User: What chemical problem does a binder face on this SRPBCC domain-containing protein from Nocardia?

Expert: The site combines exposed strand edges, which offer backbone hydrogen bonds, with hydrophobic patches bordered by charged residues. A binder has to match all three kinds of chemistry in one pose. Every structure and every verdict on binding here comes from computation, not from experiment.

User: The target sequence is: MSRSRARLHTIDGYVLRFERDLVWQPPERLWSLLTEERTPAVGGPAPVRSTNAHVEAGELVGVEPPRRLEYRWRHDGAVAGTVRWSFEADPDLGVRVELRQTLPDGLARLRPELLAAWHVQLELFFAATQGDIRCPWPADRVAALTARYAAGLGE

The starting design, an 88-residue minibinder, is: MSDLDFKAYIERNGITLQLTDDGKATVLGYPGFKINLDEDITVAEDEDGEFHVYLNKAKIEGKSEEEVEEIAEEALAEFLRRKAELAQ

With each trial compared against the baseline, the best design so far, what does K7N+Y9W do?

Expert: Computed binding goes down sharply, and the variant has no reliable pose. In the baseline, both residues lie in the binder's first strand, pairing with the backbone of target E19 and R17, while Y9 also rests against both. Either replacement could be disturbing that pairing.

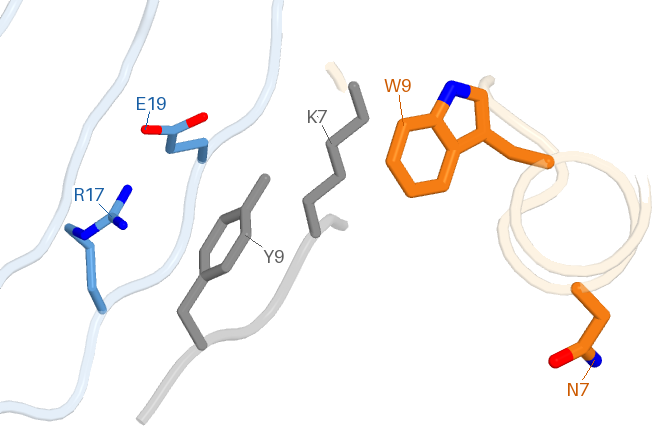
K7N+Y9W is overlaid on the earlier pose near target R17 and E19, with old side chains gray, new ones orange and target residues blue. Each close-up shows one of several predicted models, with close polar atoms joined by dashes; the text counts only contacts that most of the models share.

User: What happens with R12K+L17Y?

Expert: Computed binding goes down. At the end of the first strand, lysine keeps arginine's packing on target Y14 and its salt bridge to target D105. Position 17, in the second strand, makes no lasting contact either way. Binder F6 loses touch with target L122 and E123, but the blame cannot be assigned to one replacement.

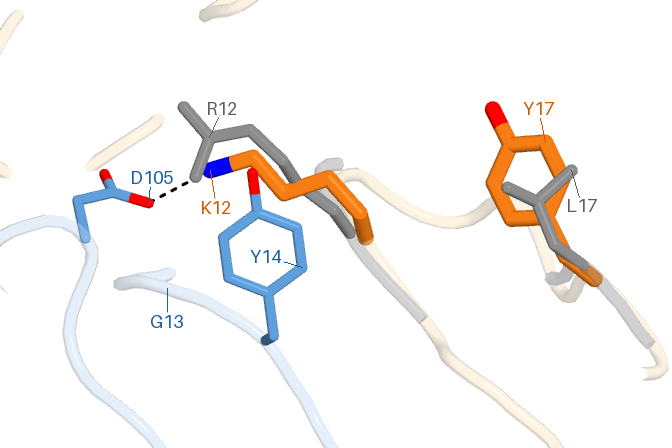
R12K+L17Y is shown with target G13, Y14 and D105.

User: And I60L+L76D?

Expert: This pair sends computed binding down. Loop residue I60 packs on target T10, which leucine only grazes. On the binder's helix, aspartate trades a faint contact with target A6 for a salt bridge to target R3, while binder D38 comes near the like-charged target E155. The looser packing and repulsion may outweigh the new bridge.

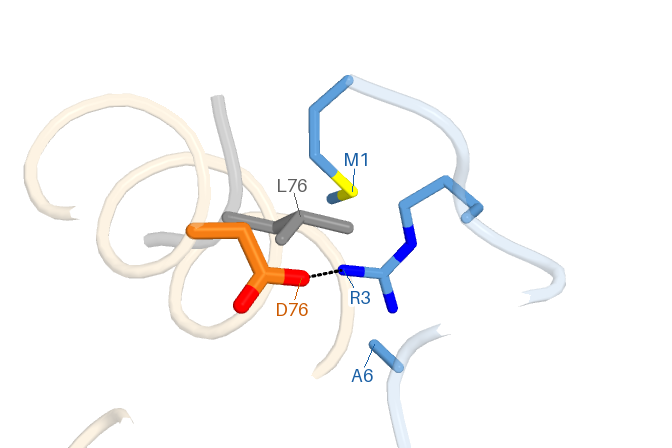
L76D is shown with target M1, R3 and A6, with the old binder overlaid on the new pose.

User: How does D5R+F6S+L76F fare?

Expert: Computed binding goes down a long way. Binder F6, in the loop before the first strand, nestles among target F18, R20, H119, L122, E123 and F126; serine reaches only R20. Position 5 swaps one like-charged neighbor, target E123, for another, R141, while F76 packs on target R5 and A6. Losing the ring is a plausible cause, though it is not tested alone.

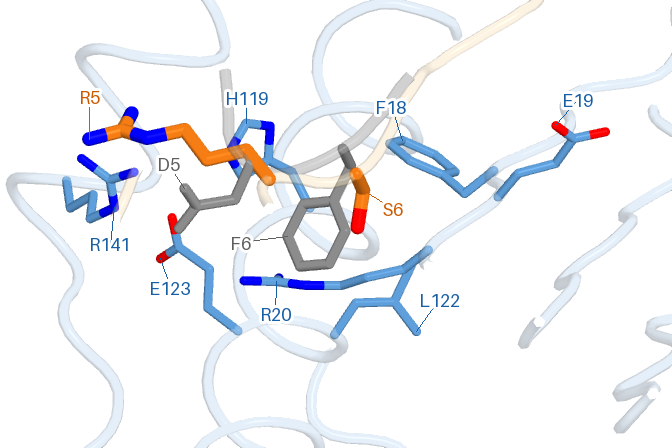
F6S and D5R are shown with target F18, E19, R20, H119, L122, E123 and R141.

User: What about A8I?

Expert: Computed binding goes up, and A8I enters the baseline. In the first strand, alanine touches target F18 and Y149, whereas isoleucine packs only on F18, and binder Y54 loses target I11. Those contacts do not explain the gain. A larger, beta-branched side chain may fit F18 more snugly or steady the strand.

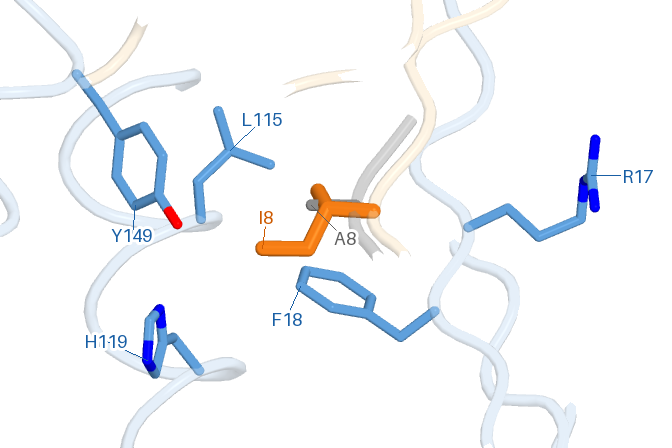
A8I is shown with target R17, F18, L115, H119 and Y149.

User: What does R12K do on its own?

Expert: It brings computed binding down. Lysine retains the contact with target Y14 and the bridge to D105 but loses target G13, and a new bridge from binder E50 to target R7 does not compensate. Arginine's broad, flat guanidinium group probably suits this spot in a way that charge alone cannot.

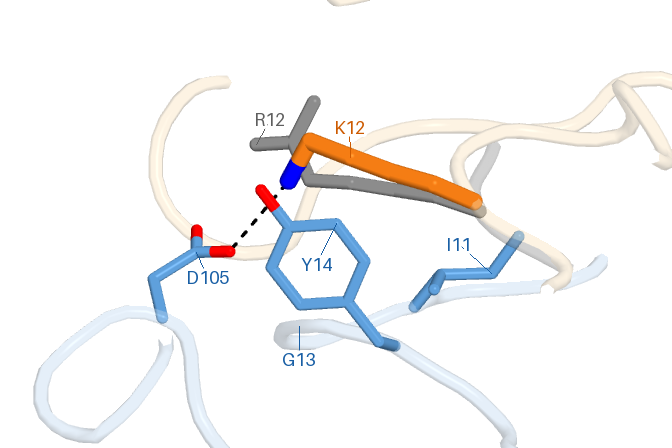
R12K is shown with target I11, G13, Y14 and D105.

User: And F51Y?

Expert: Computed binding stays about level, so the baseline keeps F51. In the binder's sixth strand, either ring packs on target A6 while the backbone pairs with target R7. The added hydroxyl finds no partner on the target.

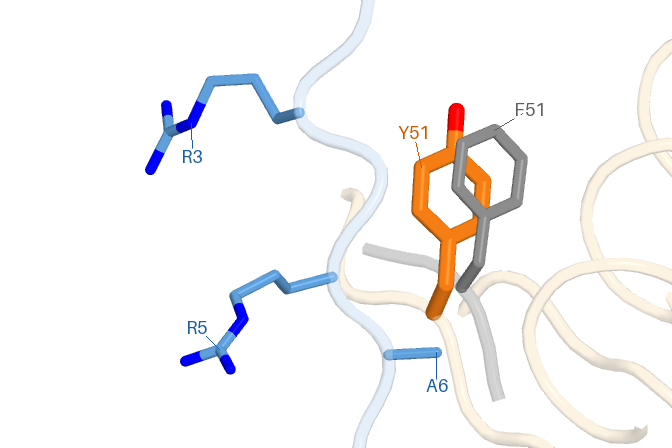
F51Y is shown with target R3, R5 and A6.

User: What comes of K7A?

Expert: There is little change in computed binding, and K7 stays. The hydrogen bond to target E19 runs between backbones, so alanine preserves it, and binder Y54 regains target I11. The lysine side chain appears dispensable.

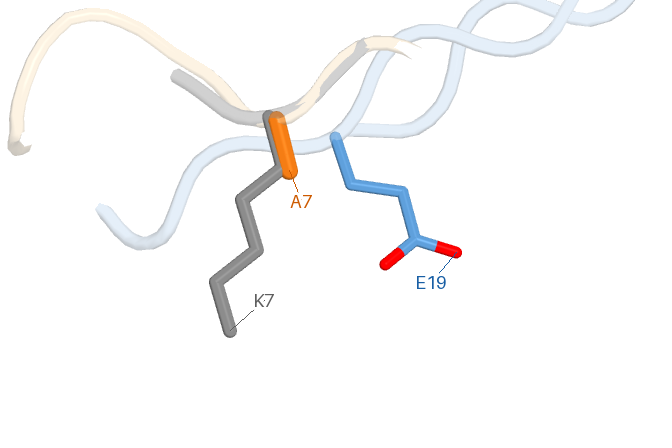
K7A is shown with target E19.

User: How about D22E+L55I+L76N?

Expert: Computed binding goes down steeply. Loop position 22 only brushes target R148 with either acid. In the sixth strand, I55 keeps leucine's packing on target L8 and its backbone bonds to H9 and I11. N76 gives up packing on target R5 and merely skims A6. That loss may contribute, but the contacts hardly account for so large a drop.

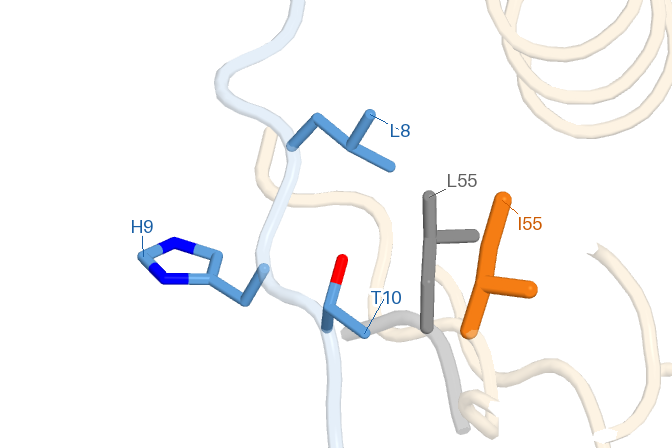
L55I is shown with target L8, H9 and T10.

User: What does F6Y do?

Expert: Computed binding is essentially unchanged, and F6 remains. Tyrosine still packs on target R20, L122, E123 and F126 and adds hydrogen bonds to the backbone of L122 and E123, but it loses F18 and H119. The polar gains, with a few new contacts elsewhere, seem to balance the lost packing.

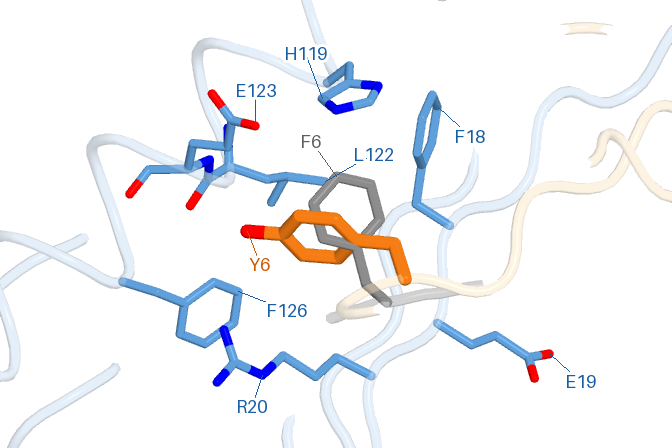
F6Y is shown with target F18, E19, R20, H119, L122, E123 and F126.

User: And L19V+N36E+A77E?

Expert: Computed binding goes up, and all three are carried forward. On the helix, E77 forms a salt bridge to target R5 where alanine had no stable contact. In the second strand, valine keeps target Y149 but lets go of L115, and position 36, in the fourth strand, has no steady partner before or after. Binder D21 also gains a backbone hydrogen bond with target R148. The bridge is an appealing explanation, but the credit belongs to the set.

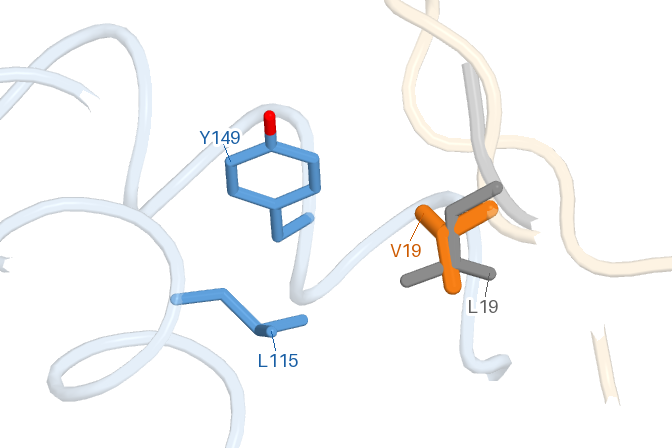
L19V is shown with target L115 and Y149.

User: What happens with N13L+K34L?

Expert: The pair pushes computed binding up and joins the baseline. Loop residue N13 scarcely reaches target I11, whereas leucine packs against it, a natural match of nonpolar side chains. Binder E11 loses its packing on target V15. Position 34, in the fourth strand, makes no regular target contact as either residue, though it could help indirectly.

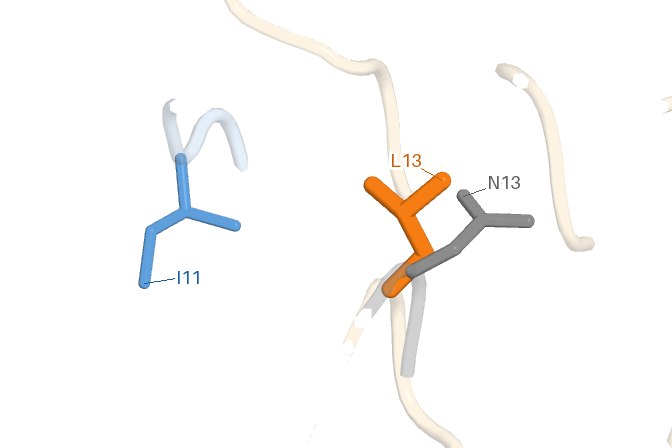
N13L is shown with target I11.

User: How does L4A+D5T+L55I fare?

Expert: Computed binding goes far down, with no dependable pose to inspect. In the baseline, binder L4 lightly touches target H119, D5 packs on target R20 and makes a backbone hydrogen bond with it, and L55 lies against target L8. The replacements affect both ends of the interface, so the cause is unresolved.

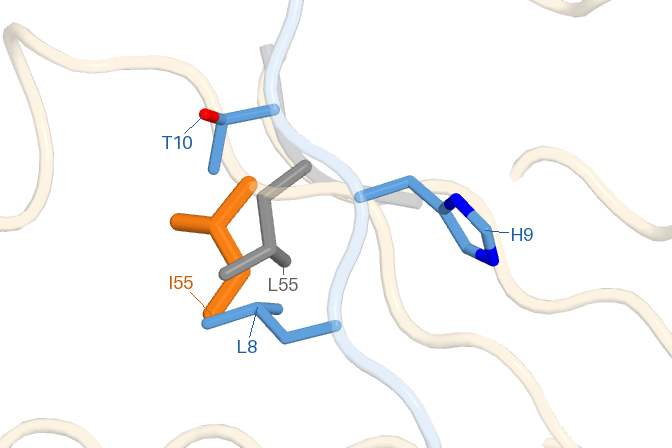
L55I is overlaid on the earlier pose with target L8, H9 and T10.

User: What about K7F?

Expert: Computed binding goes down heavily, and again no trustworthy pose emerges. Lysine's only contact is its backbone bond to target E19, which phenylalanine could in principle make too. Since alanine is tolerated on an earlier baseline, the bulky ring may be interfering with the pairing or the binder's fold.

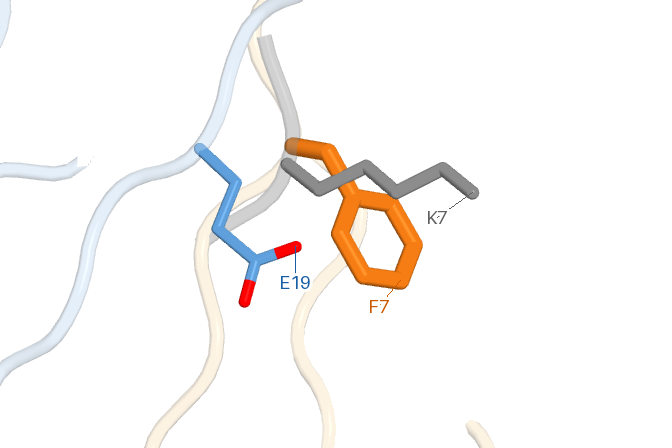
K7F is shown with target E19.

User: And L13V+L55F?

Expert: Down goes computed binding, by a wide margin. Valine still packs on target I11, and F55 keeps the contact with target L8 and both backbone bonds. New contacts even appear, including binder A72 against target L8, so the contacts leave the drop unexplained. Both isoleucine and phenylalanine at 55 accompany large losses, hinting that leucine's shape matters, but neither is tried alone.

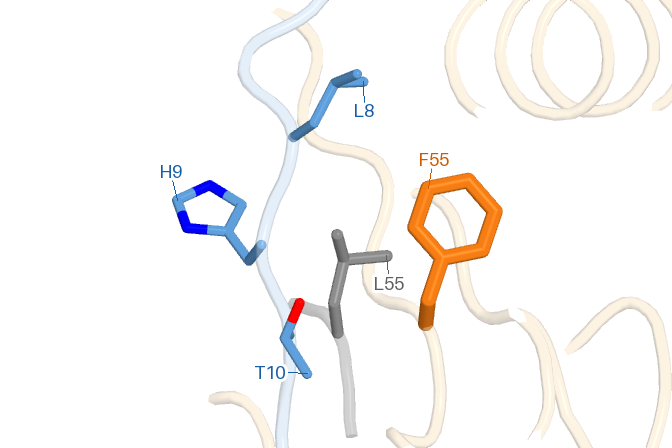
L55F is shown with target L8, H9 and T10.

User: What does D5Y+L13E do?

Expert: It drives computed binding sharply down. Tyrosine loses aspartate's hydrogen bond and packing with target R20, leaving a glancing contact. Glutamate only brushes target T10 and I11, putting a charge where leucine covered a nonpolar side chain. Binder F6 also slips off target F18, although it gains E123 and binder R12 adds contacts. Either replacement could be responsible.

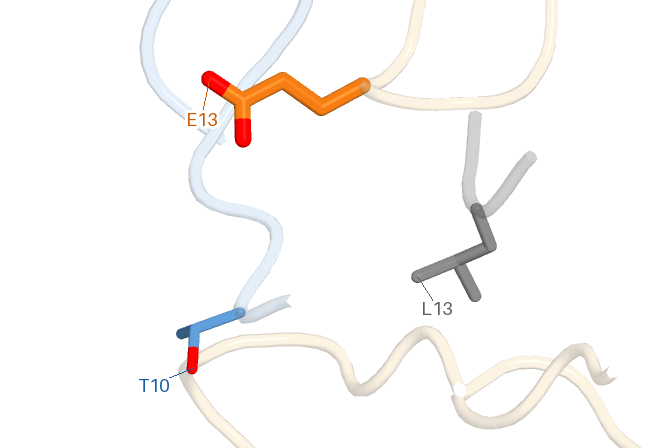
L13E is shown with target T10, with the old binder overlaid on the new pose.

User: Which design is best overall?

Expert: The one carrying A8I+N13L+L19V+K34L+N36E+A77E. Its computed binding is far above the starting design's, and its interface is predicted with confidence.

Its sequence is: MSDLDFKIYIERLGITLQVTDDGKATVLGYPGFLIELDEDITVAEDEDGEFHVYLNKAKIEGKSEEEVEEIAEEALEEFLRRKAELAQ

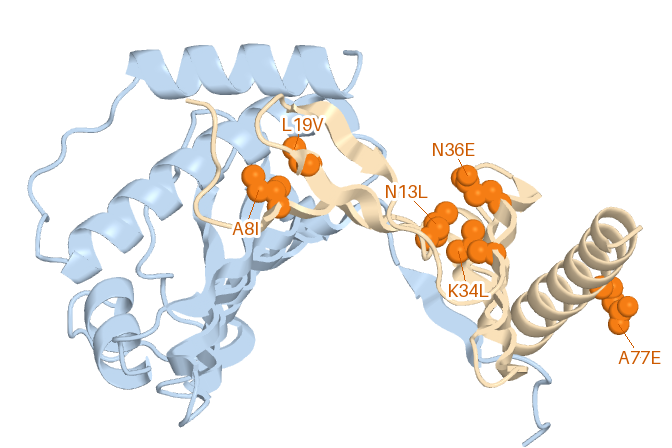
The final complex shows the target in pale blue and the binder in pale orange, with side chains that differ from the start as orange spheres.

User: So what does this target want from a binder?

Expert: The predictions favor two stretches of backbone pairing: binder 7, 9 and 11 with target E19, R17 and V15, and binder 51, 53, 55 and 57 with target R7, H9 and I11.

Around that frame, they favor an aromatic ring at binder 6, either phenylalanine or tyrosine, against target L122 and F126, and isoleucine over alanine at 8 against target F18. Arginine is preferred to lysine at 12, beside target Y14 and D105. Binder I10, never varied, covers target Y14, L16 and L153, and either phenylalanine or tyrosine serves at 51.

Support from combined replacements is less certain. It points to leucine at binder 13 against target I11, leucine at 55 against target L8, aspartate at 5 beside target R20, and leucine at 76 with glutamate at 77 beside target R5.

The predictions argue against phenylalanine at binder 7 and, more tentatively, against a small polar residue at 6 or a charge at 13. They also caution that keeping the same contacts, or adding a salt bridge, does not guarantee that computed binding holds.